# Fitting a helical minibinder to a Campylobacter type II secretion system protein

A protein surface that mixes charged lysines with exposed hydrophobic side chains poses a chemical problem: covering the oily groups can also strip water from the polar ones nearby. The target here, a type II secretion system protein from Campylobacter, presents such a surface to a 91-residue minibinder.

Target sequence: MDHNALLTQLGYNVDSATGEQMRRILNNTDGLEPQSVVVLNDHLKPHLCFVAMSGSEDRLKIKNIATIGEIKQRVDEIIDNWSKKYKMKLKKINDTTYYILGKF

Starting binder sequence: SFKKRIKKIQKKIKSFIKELKKISKRKKLLEKLKKIAKENTDAKILATVIEDLAKVFIETGKTEYSQLLNKIMRTYDEADDLGNEIKKANQ

Backbone model:
Amino acid sequence: MDHNALLTQLGYNVDSATGEQMRRILNNTDGLEPQSVVVLNDHLKPHLCFVAMSGSEDRLKIKNIATIGEIKQRVDEIIDNWSKKYKMKLKKINDTTYYILGKF
Amino acid sequence: SFKKRIKKIQKKIKSFIKELKKISKRKKLLEKLKKIAKENTDAKILATVIEDLAKVFIETGKTEYSQLLNKIMRTYDEADDLGNEIKKANQ
């Protein structure tokens, strides 16, 4: 899966700006498989959580918009399991946001 | 400018109304999107649409709802970023 296919799967319009941004993110995120991102986003969507490109860094972020504590715990479990399966280091910025840093 | 970005978000929401009409007869969801496009692009209100659409996706399993959900989540993220930038500019 190339960076344009990943953009489409995440719901972005594919153009020169989004293409370049995703290319930089993938170059900055060691060992990240694009298909693993699609899998993560698909598991998160039913729980008001999704993967997006950061507006401030060349990274993918995981954004959680759920306000209910029980859903938030399930979301954190999905994220943790994904991190362990794909050996992706994460940085929790706040209650709503993780950055995907790359392989540990 | 902030006004230009608000207008872009409104255009995207109008596009989602057209897409939703093609795949659903759910008038209440359509009216919620129309209200947002007309009156308010607040990310918090978009989150209520996302919640409703996620439920429809779970109920139906239809790919069209999953694809629309992805697009609305992008627009939510854009609206949230804009709201935060406006707050920061006002400090």
């Amino acid at each position: 899966m190339d960076h344009n296919a990943l953009l489409t799967q995440l719901g972005y319009n594919v153009d020169s700006a989004t293409g370049e941004q995703m290319r930089r993110i993938l170059n900055n995120t060691d060992g990240l498989e694009p298909q693993s991102v699609v899998v993560l986003n698909d598991h998160l969507k039913p729980h008001l959580c999704f993967v997006a490109m950061s507006g401030s860094e060349d990274r993918l972020k995981i954004k959680n918009i759920a306000t209910i504590g029980e859903i938030k715990q399930r979301v954190d479990e999905i994220i943790d399991n994904w991190s362990k399966k794909y050996k992706m280091k994460l940085k929790k910025i706040n209650d709503t946001t993780y950055y995907i840093l790359g392989k540990f | 400018s902030f006004k230009k970005r608000i207008k872009k978000i409104q255009k995207k929401i109008k596009s989602f109304i057209k897409e939703l009409k093609k795949i659903s007869k759910r008038k209440k969801l359509l009216e919620k999107l129309k209200k947002i496009a007309k009156e308010n692009t607040d990310a918090k209100i978009l989150a209520t649409v996302i919640e409703d659409l996620a439920k429809v996706f779970i109920e139906t399993g239809k790919t069209e709802y999953s694809q629309l959900l992805n697009k609305i989540m992008r627009t939510y993220d854009e609206a949230d970023d804009l709201g935060n930038e406006i707050k920061k500019a006002n400090q």

The binder's helix 4 initially lies across target Lys45, Phe50, Lys61 and Lys63 and the loop containing Gly11 and Tyr12. Its helix 3 meets target loop residues Pro46, Leu48 and Ile65. All structures and outcomes here are computed predictions, untested by experiment. Each mutant is made from and compared with the running best, which at first is the starting design.

## The Phe50 strand and Pro46 loop of the target

What does Met73Val do in the binder's helix 4? The mutant ranks lower than the start. Methionine rests against target Lys45 and Phe50, whereas the shorter, branched valine reaches only Phe50. Binder Asn70 and Arg74 also lose some packing, which suggests that a long side chain here helps seat the surrounding helix.

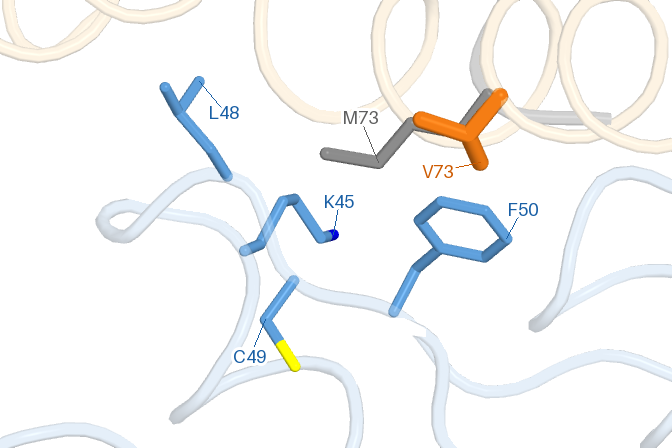
Met73Val beside target Lys45 and Phe50, with the old side chain in gray, the new one in orange and target residues in blue. Each close-up shows one of several predicted models, with close polar atoms joined by dashes; the description keeps to bonds found in a majority of the models.

How does Asp77Lys fare, one turn along the same helix? It is predicted to be very harmful. Aspartate touches target Phe50 and forms salt bridges with Lys61 and Lys63. With lysine, the binder cannot be placed reliably, plausibly because a long, positive side chain now faces other positive charges.

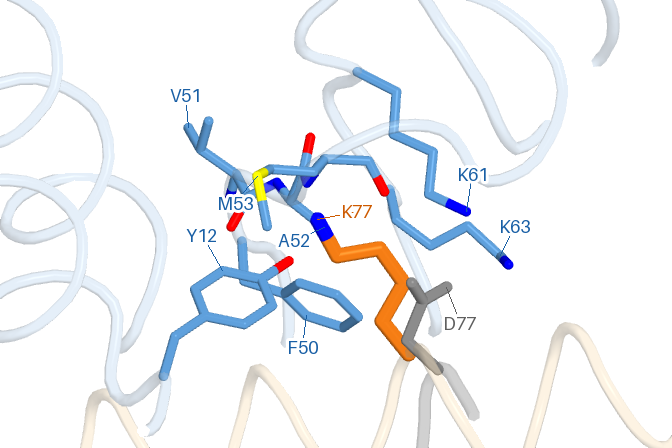
Asp77Lys overlaid on the earlier design's pose, near target Phe50, Lys61 and Lys63.

What about Ile58Tyr in helix 3? The predicted effect is negative. Isoleucine sits against target Pro46, but tyrosine only grazes it despite being larger. A compact aliphatic group may fit this loop better than a flat ring does.

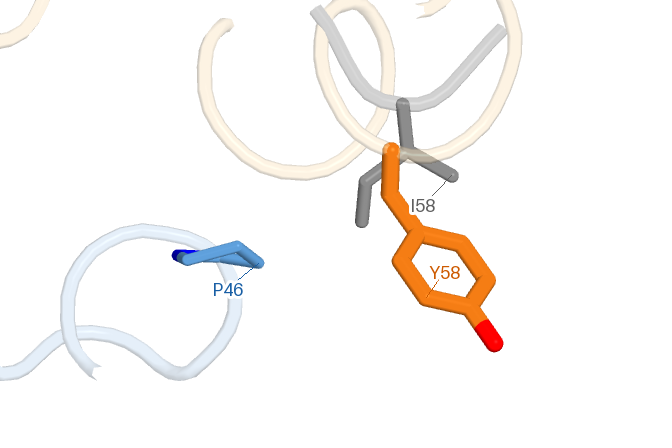
Ile58Tyr next to target Pro46.

What happens with Asp77Glu, which keeps the negative charge? This mutant ranks far lower. Aspartate's pairing with target Lys61 and Lys63 gives way to a complex too uncertain to interpret. Glutamate is just one methylene longer, so geometry seems to matter in this design. The start remains the running best.

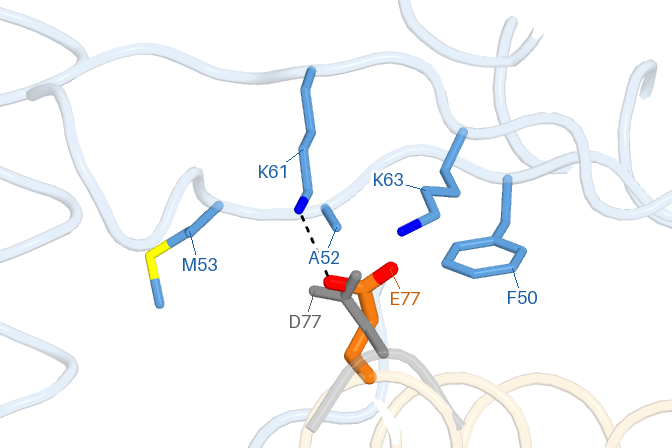
Asp77Glu with target Phe50, Lys61 and Lys63.

Where does Met73Tyr rank? It ranks higher and becomes the running best. Tyrosine keeps the packing against target Lys45 and Phe50, extends it to Leu48 and Cys49, and hydrogen-bonds to the backbone of Lys45, Leu48 and Cys49. A ring tipped with a hydroxyl appears to suit a spot where nonpolar surface adjoins exposed backbone. Helix 3 also gains contacts, although binder Asn70 and Arg74 give some up.

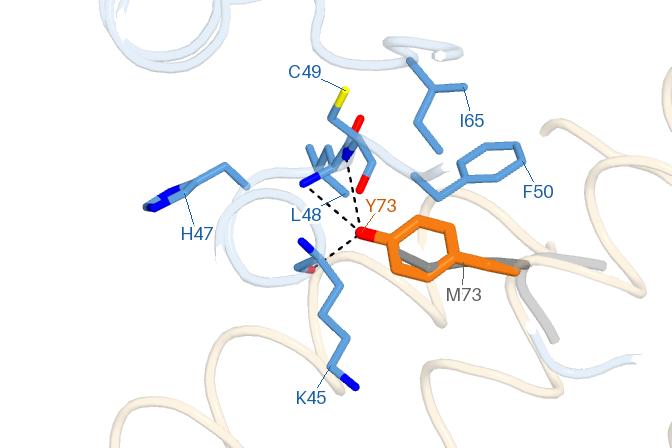
Met73Tyr among target Lys45, Leu48, Cys49 and Phe50.

With Tyr73 carried forward, what does Asp77Phe do? Its predicted effect is strongly negative, and no dependable bound arrangement emerges. A ring could in principle stack on target Phe50, but it probably crowds the site and leaves target Lys61 and Lys63 without the polar partner that aspartate supplies.

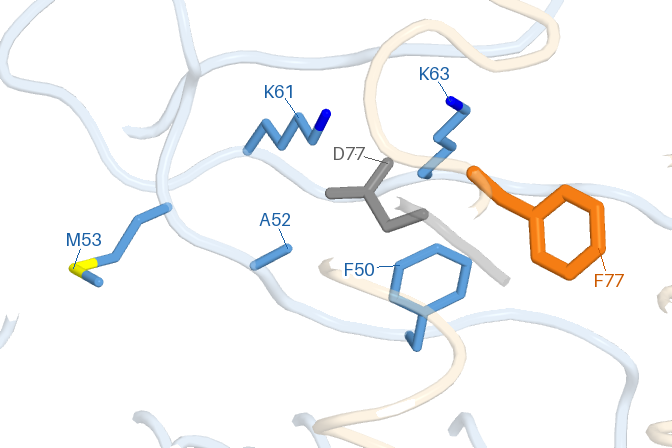
Asp77Phe superimposed on the earlier design's pose, beside target Phe50, Lys61 and Lys63.

How does Asp77Glu fare alongside Tyr73? Here it is predicted to be harmless, ranking about level with the running best. Glutamate keeps the salt bridge to target Lys61 but loses Phe50 and Lys63, and binder Asp80 also parts from that Lys63. Hydrogen bonds gained between binder Arg74 and the target backbone may compensate. Aspartate stays.

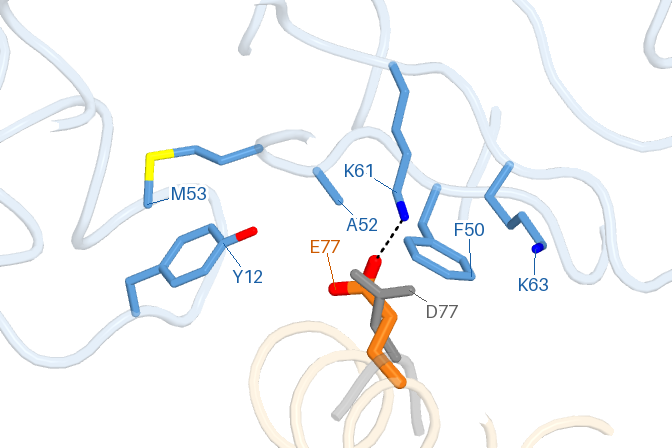
Asp77Glu near target Tyr12, Phe50, Lys61 and Lys63.

And Asp77Asn, which removes the charge? The ranking is essentially unchanged, so aspartate is retained. Asparagine is nearly the same size, still lies against target Phe50, and offers Lys61 a hydrogen bond in place of the salt bridges. Compact shape and polarity may matter more here than charge itself.

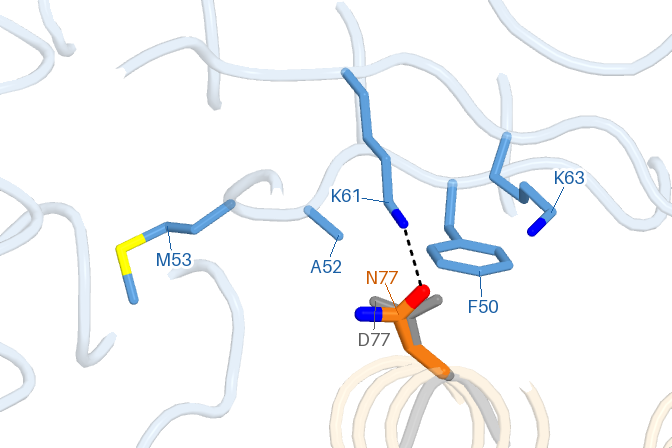
Asp77Asn facing target Phe50, Lys61 and Lys63.

## The middle of binder helix 4

What follows from Arg74Ala? The substitution is predicted to be helpful and joins Tyr73 in the running best. Just before the change, arginine simply leans on target Gly11 and Tyr12, and alanine does the same. Binder Lys71 gains contact with target Gly11, while binder Ile50 leaves target Leu48. A methyl group may be all this spot needs, and alanine also favors a helix and has no flexible chain to immobilize.

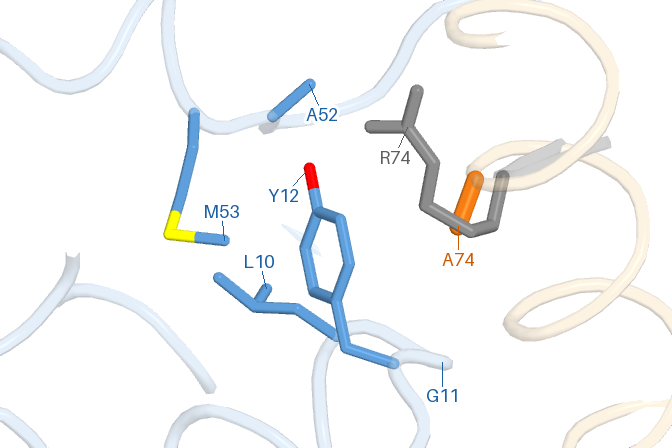
Arg74Ala against target Leu10, Gly11 and Tyr12.

How does this design respond to Tyr73Val? It ranks far lower. Valine retains only target Phe50, giving up the packing on Lys45 and Leu48 and all of tyrosine's hydrogen bonds to the target backbone. Binder Asp77 also slips off target Phe50. As with the earlier valine, too little reach is the likely cause.

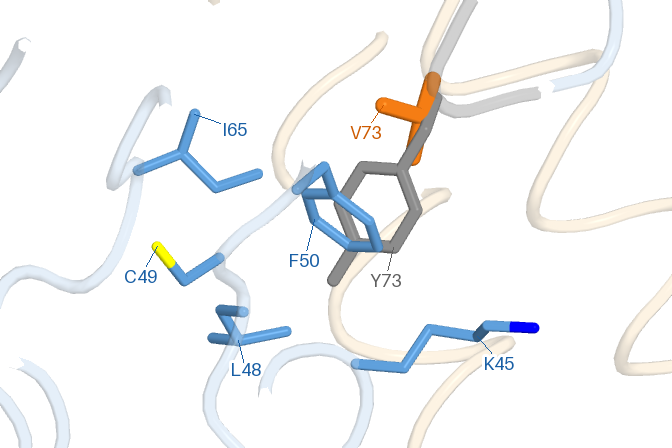
Tyr73Val with target Lys45, Leu48, Cys49 and Phe50.

What is the effect of Tyr76Glu? The predicted effect is positive, and this mutant, which also carries Tyr73 and Ala74, becomes the running best. Tyrosine covers target Phe50 and Ile65; glutamate keeps the Ile65 contact and adds a salt bridge to Lys63. Charge pairing may be worth more here than aromatic packing. Other contacts shift too: binder Glu51 replaces Ile50 against target Ile65, binder Lys55 and Ile58 meet target Leu48, and binder Tyr73 loses its hydrogen bond to target Cys49.

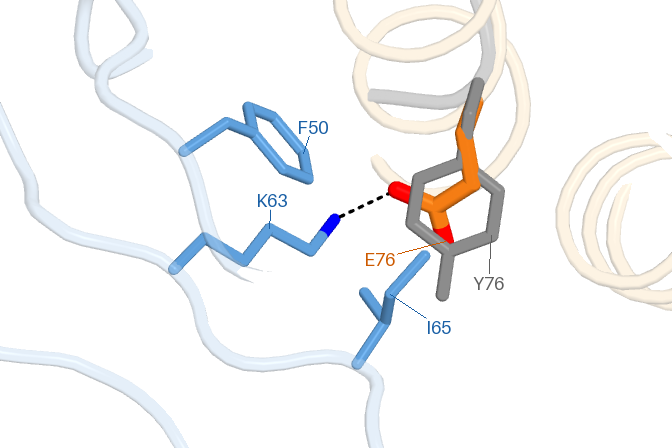
Tyr76Glu beside target Phe50, Lys63 and Ile65.

## Around the target's lysines and Leu48

Does Asp80Glu, farther along helix 4, change the ranking? Hardly: it is predicted to be harmless but is not carried forward. Either acid forms a salt bridge with target Lys63, so this position seems to accommodate extra length. Binder Asn70 gains contacts with target Asn41 and Lys45, without a clear benefit.

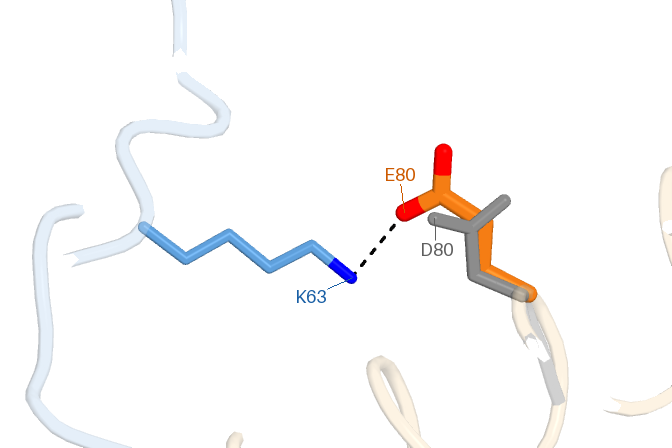
Asp80Glu opposite target Lys63.

What does Asn70Tyr do earlier in that helix? The mutant ranks far below the running best. Asparagine hydrogen-bonds to target Lys45 and the backbone of Gln9, whereas tyrosine leaves the binder's placement uncertain. The bulky ring probably cannot reproduce the close polar contacts of a small amide.

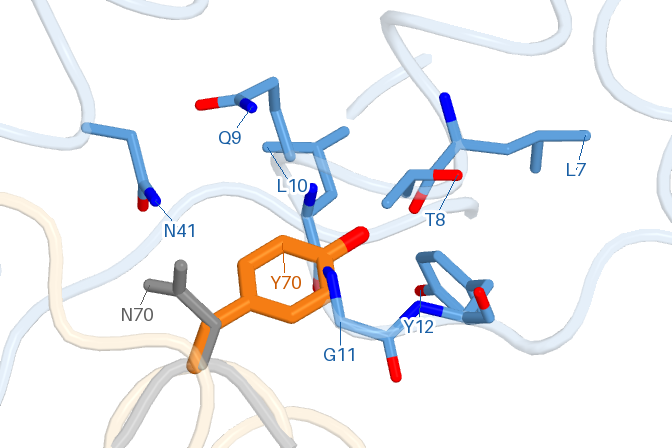
Asn70Tyr overlaid on the earlier design's pose, near target Gln9, Leu10 and Asn41.

How does Lys55Phe fare in helix 3? It is predicted to be very harmful. Both side chains lie against target Leu48, and no other contact changes, so the contacts do not explain the drop.

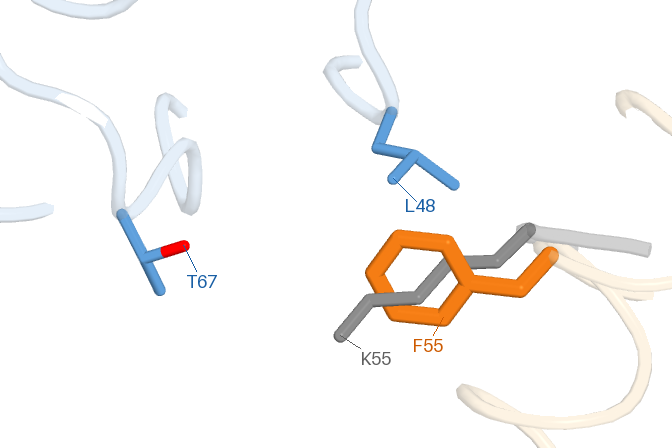
Lys55Phe with target Leu48 and Thr67.

What does Asp77Asn do now that the binder has Ala74 and Glu76? The predicted effect is again neutral, and aspartate stays. Asparagine preserves the packing on target Phe50 and Ala52 and hydrogen-bonds to Lys61, Lys63 and the backbone of Met53. These bonds appear to stand in for the salt bridges, even though binder Tyr73 loses touch with target Ile65.

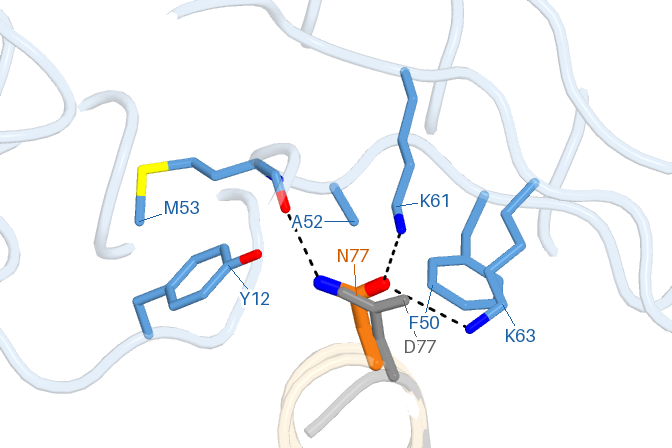
Asp77Asn among target Phe50, Ala52, Met53, Lys61 and Lys63.

Where does Asp81Leu, a turn farther along, rank? It ranks much lower. Aspartate forms a salt bridge with target Lys61, and the leucine mutant has no trustworthy docked structure. A hydrocarbon side chain cannot pair with that charged amine, which may account for the loss.

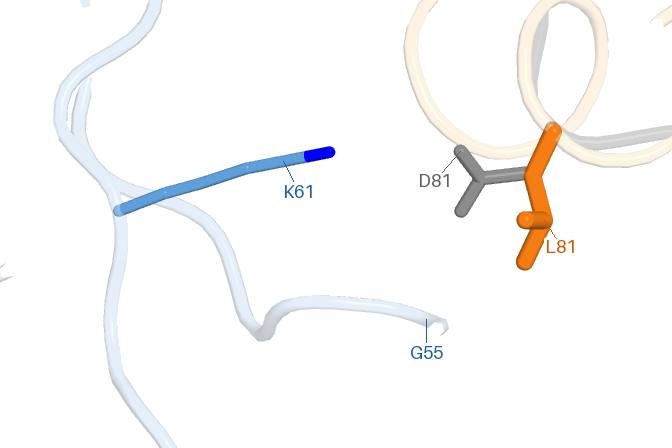
Asp81Leu placed on the earlier design's pose, by target Gly55 and Lys61.

What comes of Asp80Lys? The predicted effect is strongly negative. The salt bridge to target Lys63 disappears, and the new lysine merely brushes Ile65. Binder Glu51, Gln67 and Tyr73 lose contacts as well. Since glutamate is tolerated here, charge reversal is a likelier cause than added length.

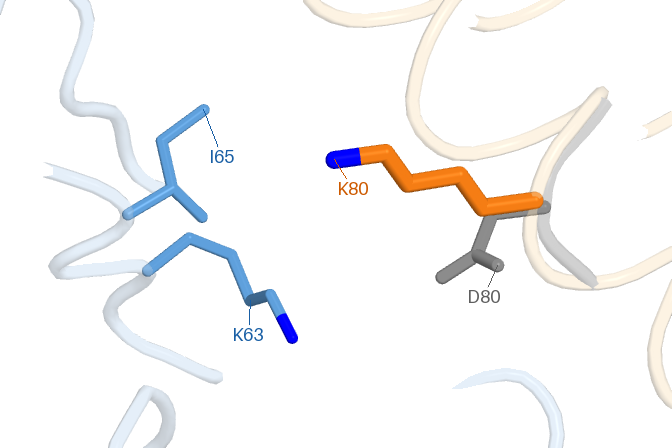
Asp80Lys near target Lys63 and Ile65.

How about Leu69Tyr in helix 4? This substitution is predicted to be highly harmful. Leucine nestles against target Lys45, whose side chain is hydrocarbon up to its charged tip. With tyrosine, the binding arrangement is unresolved, perhaps because the longer, rigid ring lacks room.

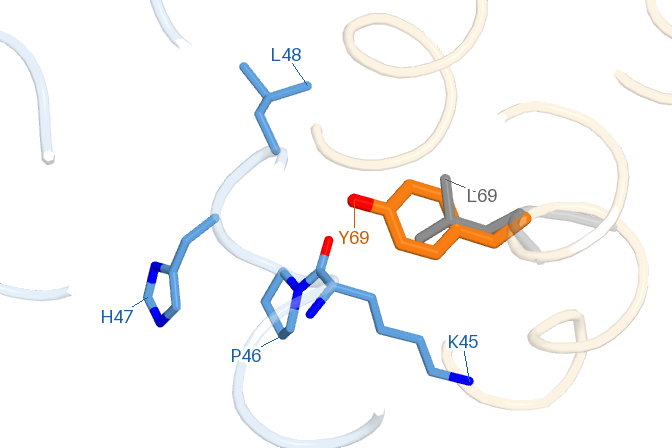
Leu69Tyr superimposed on the earlier design's pose, beside target Lys45, Pro46 and Leu48.

What does Asp77Glu do with Glu76 as its neighbor in the binder? The mutant ranks far lower. Aspartate fits against target Phe50 and Ala52 while pairing with Lys61 and Lys63, but glutamate yields no reliable complex. Its extra length seems acceptable only in some surroundings, so tolerance in one design need not transfer to another.

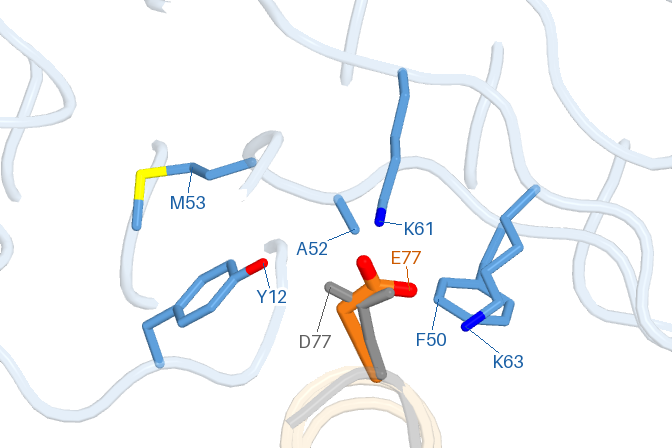
Asp77Glu overlaid on the earlier design's pose, with target Phe50, Ala52, Lys61 and Lys63.

## The whole interface

The best design overall combines Met73Tyr, Arg74Ala and Tyr76Glu. It ranks far higher than the start, and its interface is predicted with confidence.

Final binder sequence: SFKKRIKKIQKKIKSFIKELKKISKRKKLLEKLKKIAKENTDAKILATVIEDLAKVFIETGKTEYSQLLNKIYATEDEADDLGNEIKKANQ

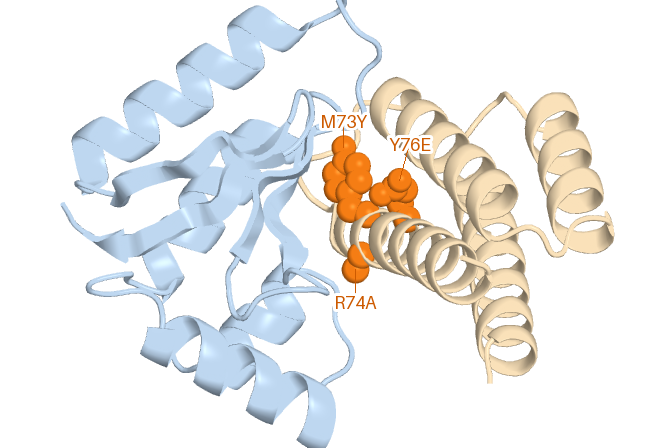
The final complex, with the target in pale blue, the binder in pale orange and the substituted side chains Tyr73, Ala74 and Glu76 as orange spheres.

The predictions favor an interface carried by helix 4 and centered on Tyr73, which covers target Phe50 and Leu48 while hydrogen-bonding to nearby backbone. Around it, they favor leucine at binder position 69 against target Lys45, a small amide at 70 for hydrogen bonding, and alanine at 74 against the target's Gly11 loop.

Opposite target Lys61 and Lys63, the preferred binder surface is acidic: Glu76, Asp77, either acid at 80, and Asp81. Position 77 does most consistently well with a short polar side chain, and asparagine serves about as well as aspartate.

The choices predicted to weaken binding are valine at 73, lysine at 77 or 80, phenylalanine at 77, leucine at 81, and the aromatic replacements tried at 55, 58, 69 and 70. Glutamate at 77 is risky. Overall, the models favor one well-placed tyrosine, compact neighbors and acidic partners for target Lys61 and Lys63.